# A nanobody against an ABM domain-containing protein

Target, an ABM domain-containing protein from Gammaproteobacteria: MSYQLLVEFNVKPEKLADFVEIMQGAKSAIAGAAGCNGVQVLVSEDQPNKIVLSEHWATKEQHEDYAEAMRASGAMDKMAEFLQELPVSETFLIR

Starting nanobody: QVQLVESGGGLVQAGGSLRLSCVVSGSVSRSNSYGWYRQAPGKQRELVAAILDDGNTLYVDSVKGRFTISKDNAKKTVYLQMNSLKPEDTADYFCNLKGLGGGALNVWGQGTQVTVSS

The predicted pose of the binder on its target:
Amino acid sequence: MSYQLLVEFNVKPEKLADFVEIMQGAKSAIAGAAGCNGVQVLVSEDQPNKIVLSEHWATKEQHEDYAEAMRASGAMDKMAEFLQELPVSETFLIR
Amino acid sequence: QVQLVESGGGLVQAGGSLRLSCVVSGSVSRSNSYGWYRQAPGKQRELVAAILDDGNTLYVDSVKGRFTISKDNAKKTVYLQMNSLKPEDTADYFCNLKGLGGGALNVWGQGTQVTVSS
């Protein structure tokens, strides 16, 4: 069953440009992962430091495999210095 | 009405350990992220560690390898295990619960003080 993952980041204002560049790299990596059907980097129109990474996965298992590899690599920890607040995620079923 | 209550703070010698607890009351969905923040005197509140709804964690560099965030869904409690404490870890520690989106939950506890003496 395909689904969409949203991850919301709240970025320190002085690091926003660098973070957006990191998200473009993440977008490219996710787009190449097995099971990814699409990925977008979204910037809130009203809150410029709010960035949303939106990922479309063919299966939950393929997303979980990718997420485990990213956690094992320490990639999430490298993002921590850019953030003002904890990141938030939610998965949605696509109907 | 969701509330967070922190406990476990106190005075400890450098090199010691403390475990902070954050008990969640009220109705909460599983789609929330939890974080520990700290605020030292005269400084801005800063993120220390986070645990996302899928169980993934992140840590700031200054605590990586020393602090561990975890959650127990049955007890509705989030923990911060703090080992090898240093004087620079002295701060008020706050638990935060946050959901996705502008209208979602964003709840803070009142904090618990950690003082690390040299």

The site spans a loop and strand of the target from Glu85 to Thr91, a neighboring strand carrying Glu8, and a helical surface with Arg71, Met76, Asp77 and Ala80. At its center, the target's hydrophobic Leu86, Pro87 and Val88 lie between acidic side chains.

Numbering is sequential along each chain and follows no antibody scheme. From here on, residues belong to the nanobody unless assigned to the target. Every structure and every effect on binding comes from computation, and none is measured.

## CDR2 and the surface around target Pro87

Trial 1 applies Leu52Pro, Leu58Gly and Tyr59Gly to the starting design, the first baseline. Predicted binding is much weaker. In the baseline, Leu52 rests on target Pro87, Leu58 covers target Met76, Ala80 and Pro87, and the Tyr59 backbone hydrogen-bonds to target Asp77. The variant cannot be placed reliably, perhaps because it loses hydrophobic surface and alters the backbone's preferences at once.

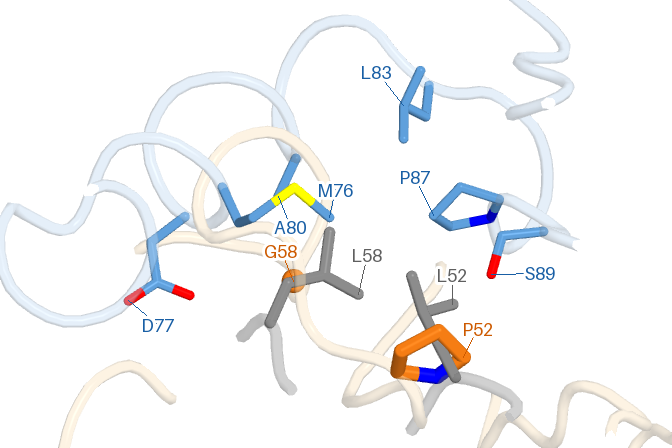
Leu58Gly and Leu52Pro laid onto the baseline pose near target Met76, Ala80 and Pro87, with old side chains gray, new ones orange and target residues blue. The close-ups each come from a single predicted structure, whose polar contacts are dashed; the discussion ignores those that don't recur across predictions.

Trial 2 combines Ser31Glu, Leu52Ser and Leu58Ile, and is computed to be unfavorable. Ile58 keeps hydrophobic contacts, but Ser52 gives up target Pro87. Glu31 hydrogen-bonds to target Thr91 while bringing a negative charge near target Glu90, which Ser31 touches in the baseline. Either lost packing or repulsion could be responsible.

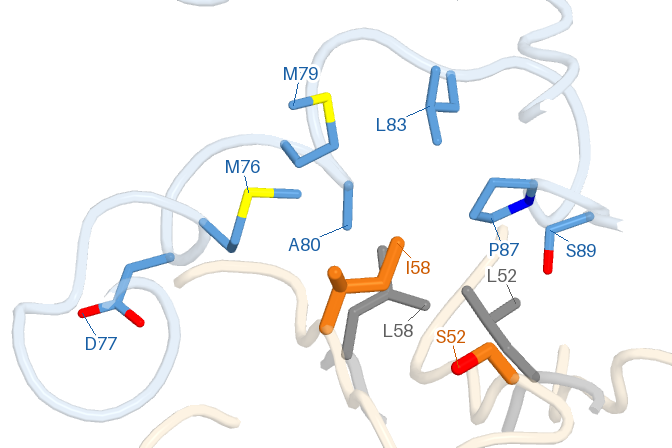
Leu58Ile and Leu52Ser with target Met79, Ala80, Pro87 and Ser89.

## CDR3 and the acidic edge

In trial 3, Lys98Ser is predicted to destabilize the complex. Lys98 forms salt bridges with target Glu8 and Glu85 and lies against target Leu86 and Val88. Serine retains only the Leu86 contact, suggesting that lysine's charge, reach or both are useful here.

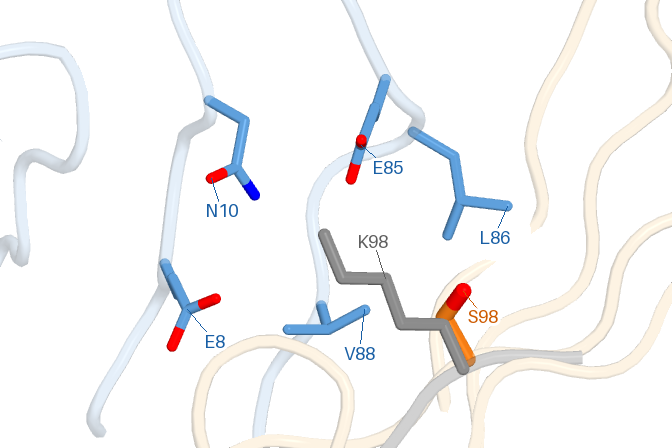
Lys98Ser with target Glu8, Glu85, Leu86 and Val88.

## CDR1 and CDR2 between strand and helices

With Ser31Tyr and Leu52Phe in trial 4, predicted binding is weaker. Tyr31 loses target Glu90 and finds no lasting partner. Phe52 still meets target Pro87, but Leu58 no longer does, so the ring may crowd its neighbor.

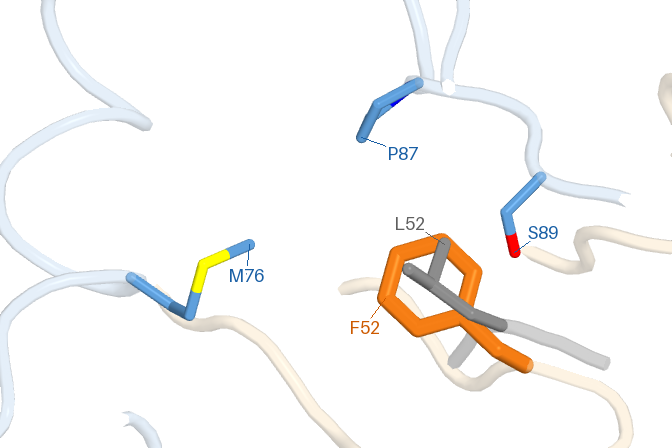
Leu52Phe with target Met76, Pro87 and Ser89.

Trial 5, Leu52Tyr alone, is computed to be unfavorable. Tyrosine keeps the contact with target Pro87 and adds a hydrogen bond to its backbone, but Ser33 loses its own bond to that backbone. The larger residue appears to displace an existing interaction.

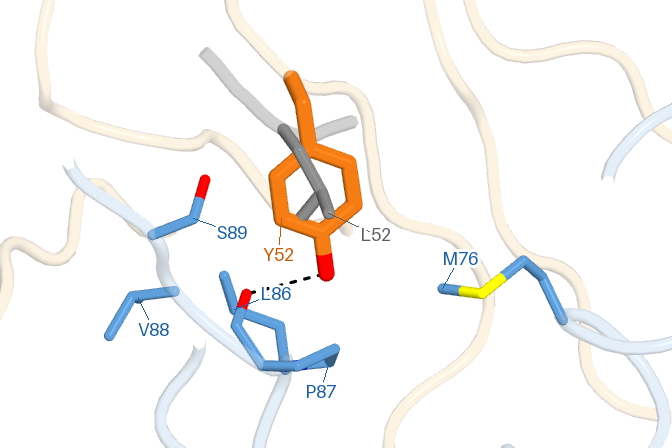
Leu52Tyr with target Leu86, Pro87 and Val88.

Trial 6 introduces Ser31Thr, Asp53Phe and Leu58Met, which together are predicted to stabilize the complex. Asp53 only grazes target Ser89, whereas Phe53 lies against target Leu5, His63, Ser89 and Thr91. Flexible Met58 keeps leucine's partners and adds target Met79. Thr31 makes only light contact, loosening this position's hold on target Glu90. Greater burial of nonpolar surface is a plausible cause, though no single change is isolated. All three enter the baseline.

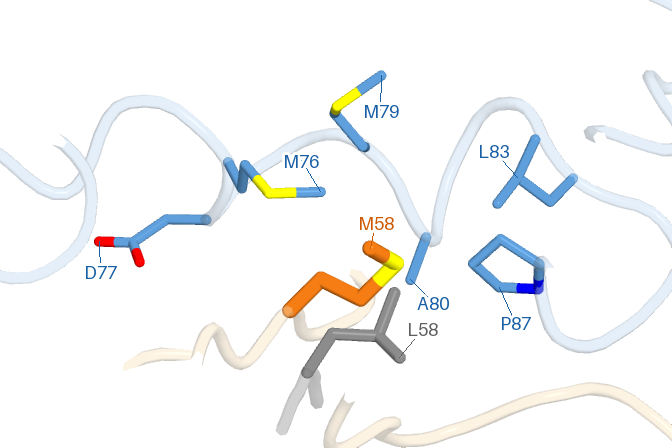
Leu58Met with target Met76, Met79, Ala80 and Pro87.

Ser33Asp, Gly55Ala and Tyr59Val, in trial 7, are computed to be strongly unfavorable. Ser33 touches target Leu86 and bonds to the Pro87 backbone, while Asp33 shifts to target Val88 and Ser89. Ala55 gains packing against target Arg71, and Val59 still bonds to target Asp77 through its backbone. The new contacts may not repay the cost of placing a carboxylate by the hydrophobic center.

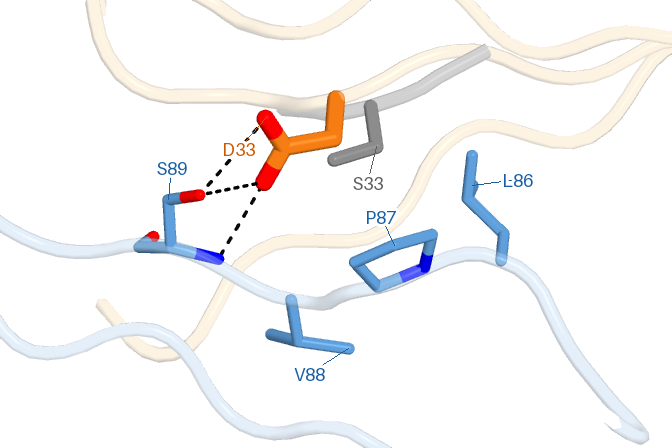
Ser33Asp with target Leu86, Pro87, Val88 and Ser89.

## The flanks at target Arg71 and Glu8

Trial 8 makes Arg30Ser, Asn56Phe and Leu100Arg, and predicted binding is essentially unchanged. Arg100 turns leucine's packing against target Glu8 into a salt bridge, but approaches the positive target Lys50. Phe56 trades a hydrogen bond to the target Arg71 backbone for contacts with target Ala67 and Met70. Ser30 sheds both a like-charge approach to target Lys60 and a bond to target Thr91. Gains and losses may cancel, and the changes are not kept.

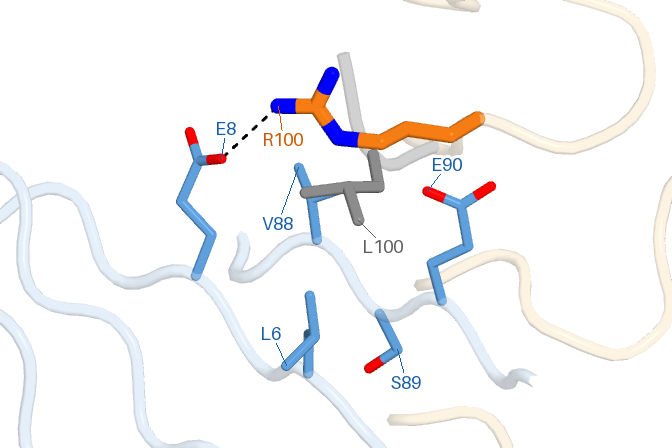
Leu100Arg with target Glu8, Val88 and Glu90.

In trial 9, Asp54Asn and Asn56Asp are predicted to destabilize the complex greatly. Asp56 forms a salt bridge with target Arg71, but lacks asparagine's bond to that residue's backbone and its contact with target Met76. Asn54 disengages from target Ala67 and Arg71. An ion pair apparently cannot replace this broader contact with the helices.

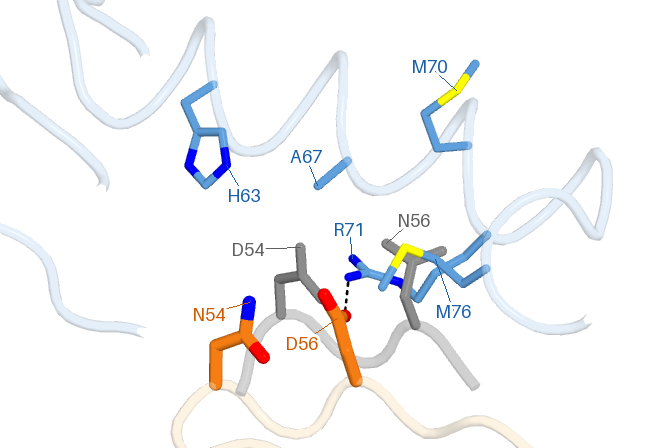
Asn56Asp and Asp54Asn with target Ala67, Arg71 and Met76.

## Along target Leu86 to Thr91

Trial 10 is Thr31Gly, and predicted binding is far weaker. Threonine only brushes target Ser89, Glu90 and Thr91, and glycine only the first, so direct contacts explain little. Hydrogen bonds from Arg30 to target Thr91 and from Asn56 to target Arg71 also disappear, possibly because a looser CDR1 changes how the nanobody sits.

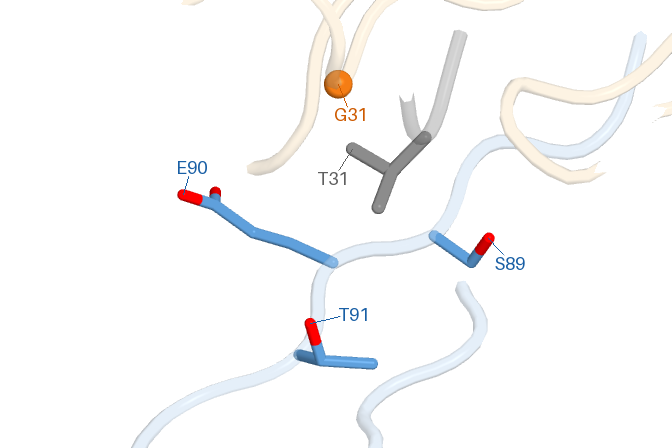
Thr31Gly with target Ser89, Glu90 and Thr91.

Trial 11, Ser33Asn, is computed to be favorable. Asparagine preserves serine's contact with target Leu86 and its bond to the Pro87 backbone, and adds a hydrogen bond to target Ser89. The longer, neutral amide seems able to bridge both partners. Asn33 joins the baseline.

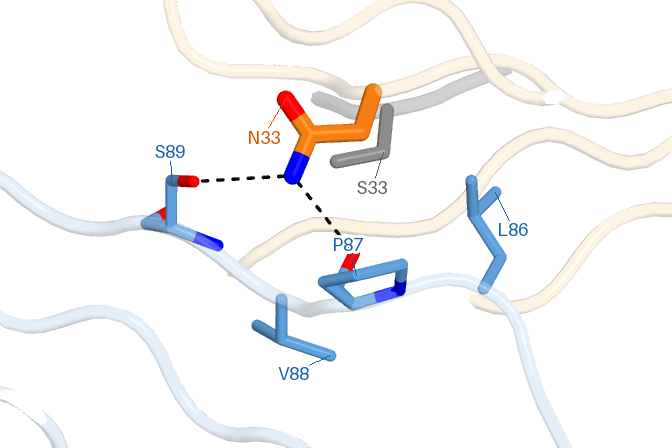
Ser33Asn with target Leu86, Pro87 and Ser89.

Phe53Ile, in trial 12, is predicted to destabilize the complex substantially. Phenylalanine spans target Leu5, Ser89 and Thr91, but isoleucine reaches only Ser89. Asn33 also slips from target Leu86 and Pro87 toward Val88. Hydrophobicity alone appears insufficient without the ring's length and flat face.

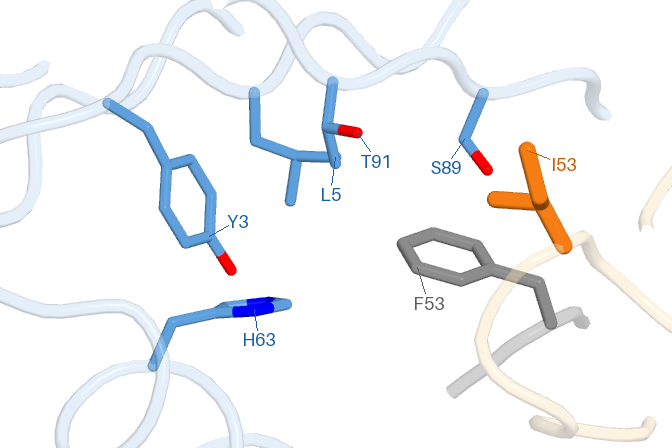
Phe53Ile with target Leu5, His63, Ser89 and Thr91.

With Asn33Tyr in trial 13, predicted binding is much weaker. No dependable pose emerges. The ring is probably too large for the space where asparagine meets target Leu86, Pro87 and Ser89.

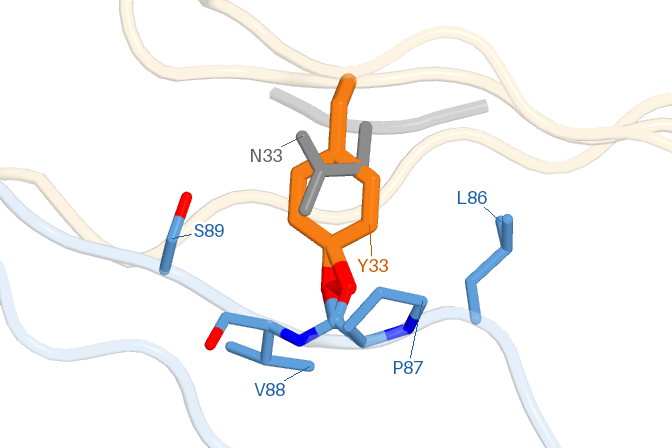
Asn33Tyr with target Leu86, Pro87 and Ser89.

Trial 14, Asn33Asp, is computed to be highly unfavorable. The pose is again uncertain, but size is an unlikely cause, since the two side chains nearly match. Charged aspartate cannot donate a hydrogen bond to the target Pro87 carbonyl and is costly to bury, an interpretation that also fits trial 7.

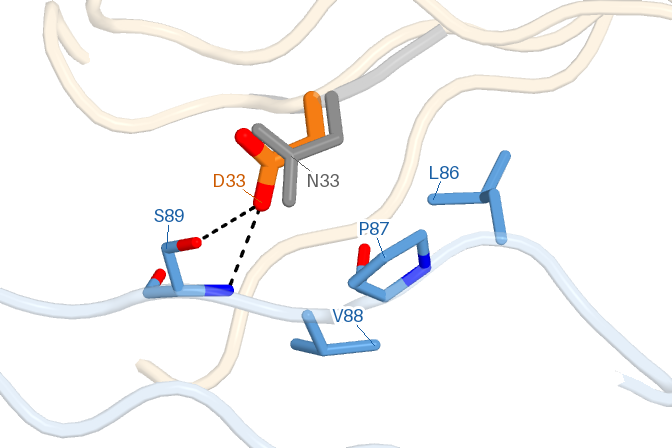
Asn33Asp with target Leu86, Pro87 and Ser89.

## The helical face and the central loop

Trial 15 pairs Asp54Pro with Gly99Pro and is predicted to destabilize the complex strongly. Pro54 touches target His63, Glu64 and Ala67, but the backbone bond from this position to target Arg71 is gone. Asn56 also loses target Arg71, and Phe53 loses target Ser89. Pro99, like glycine, hardly reaches target Val88. Either proline could restrict its loop to a less suitable shape.

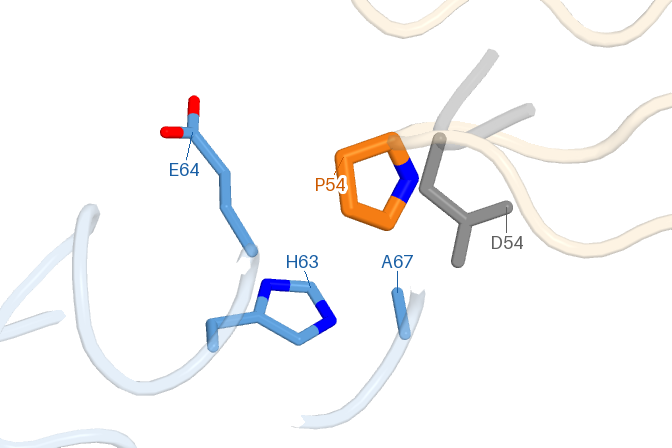
Asp54Pro with target His63, Glu64 and Ala67.

After Asn33Lys, Tyr34Trp and Asn56Lys in trial 16, predicted binding is far weaker. The lysines replace two amides that bond to target backbone, Asn33 at Pro87 and Asn56 at Ala67 and Arg71. Tyr34 only skims target Leu86. The variant has no trustworthy pose, so contacts cannot identify the cause.

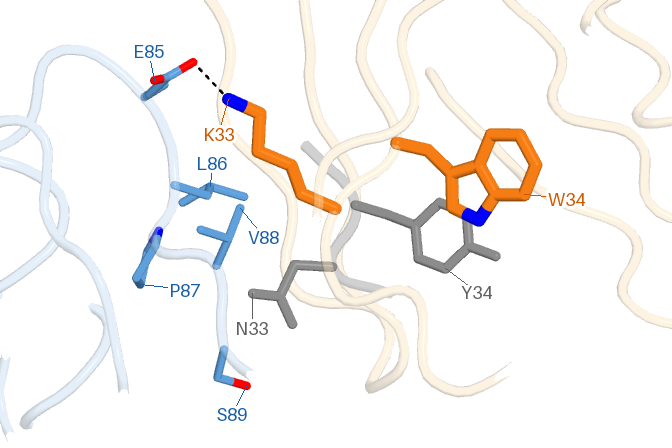
Asn33Lys and Tyr34Trp with target Glu85, Leu86, Pro87 and Ser89.

Trial 17 combines Thr31Ser, Gly35Tyr and Asn56Asp, and is computed to be very unfavorable. In the baseline, Thr31 rests on target Thr91, Gly35 sits at the fringe of target Leu86, and Asn56 bonds to the target helix. The variant's placement is unresolved. Crowding by Tyr35 is one possibility, and Asp56 is shared with trial 9.

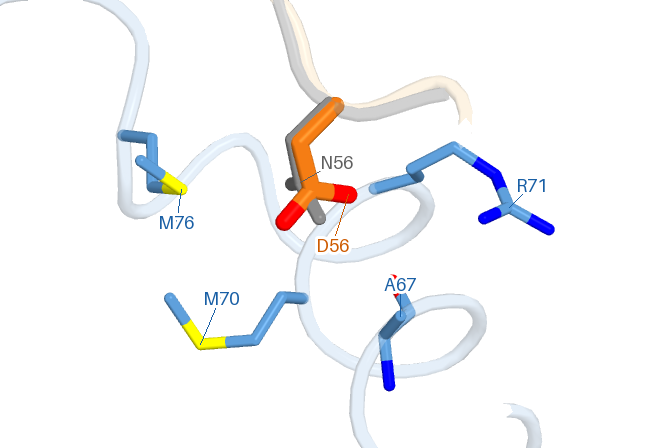
Asn56Asp laid onto the baseline pose near target Ala67, Met70, Arg71 and Met76.

Trial 18 makes Asn56Ile and Leu100Arg, and predicted binding is stronger. Ile56 exchanges asparagine's hydrogen bonds for nonpolar contact with target Ala67, Met70 and Met76. Arg100 keeps leucine's contacts with target Val88 and Glu90 and adds a salt bridge to target Glu8. Asp54 loses its bond to target Arg71 and gains one to target His63. Because Arg100 also appears in the neutral trial 8, the difference may lie in having Ile56 instead of Phe56, or in retaining Arg30. Both changes enter the baseline.

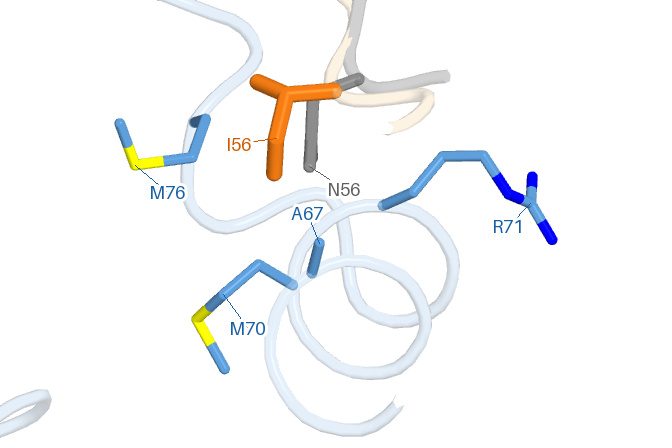
Asn56Ile with target Ala67, Met70, Arg71 and Met76.

In trial 19, Arg30Gln, Tyr34Lys and Gly55Tyr are predicted to destabilize the complex severely. Gln30 removes a positive charge near target Lys60 but finds no steady partner, and position 34 remains marginal to target Leu86. Tyr55 reaches target Ala67, where glycine only grazes target Arg71. Meanwhile Asn33 loses target Leu86, Phe53 loses target Thr91, and Asp54 loses its bond to target His63. The replaced residues may help hold the loops in shape, and the baseline keeps them.

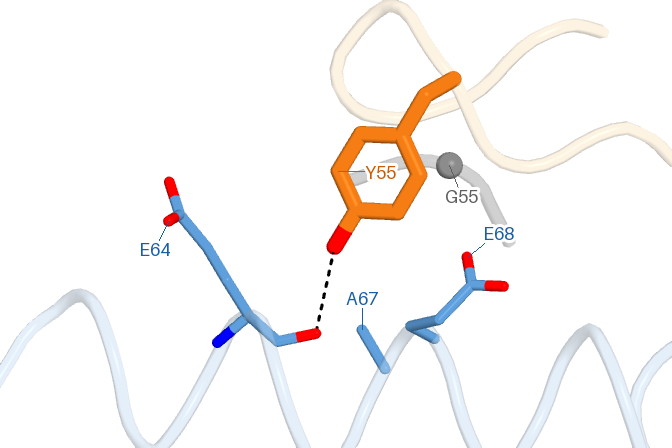
Gly55Tyr with target Glu64, Ala67 and Glu68.

## The whole interface

The best design comes from trial 18 and carries Ser31Thr, Ser33Asn, Asp53Phe, Asn56Ile, Leu58Met and Leu100Arg. Its predicted binding is much stronger than that of the starting nanobody, and its interface is modelled with confidence.

Final sequence: QVQLVESGGGLVQAGGSLRLSCVVSGSVSRTNNYGWYRQAPGKQRELVAAILFDGITMYVDSVKGRFTISKDNAKKTVYLQMNSLKPEDTADYFCNLKGRGGGALNVWGQGTQVTVSS

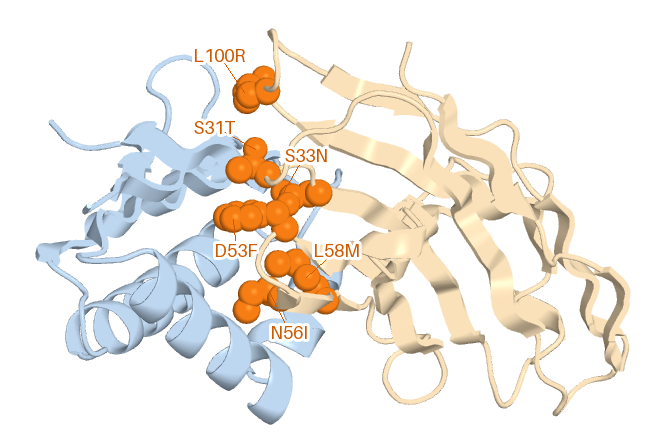
The final complex, with the target pale blue, the nanobody pale orange and side chains that differ from the start as orange spheres.

At the center of the site, the predictions favor a compact, neutral hydrogen-bond donor at position 33, where asparagine reaches both target Pro87 and Ser89. Nearby, they favor leucine at 52 against target Pro87, an aromatic ring at 53 across target Leu5, Ser89 and Thr91, and threonine over glycine at 31. Framework Tyr37 and Leu47 also cover target Leu86, though neither is varied.

On the helices, the favored design places hydrophobic Ile56 and Met58 against the target's methionines and alanines. At the acidic edge, it pairs long, positive Lys98 and Arg100 with target Glu85 and Glu8. Of these four positions, only 98 is tested alone.

The predictions disfavor aspartate or tyrosine at 33, tyrosine at 52, isoleucine at 53 and serine at 98. Combinations that add proline to the loops, put a charge at 56, or replace Gly35 or Gly55 also fare poorly, although their individual effects are unresolved. A new hydrogen bond or salt bridge is often not enough to strengthen predicted binding when it displaces existing contacts.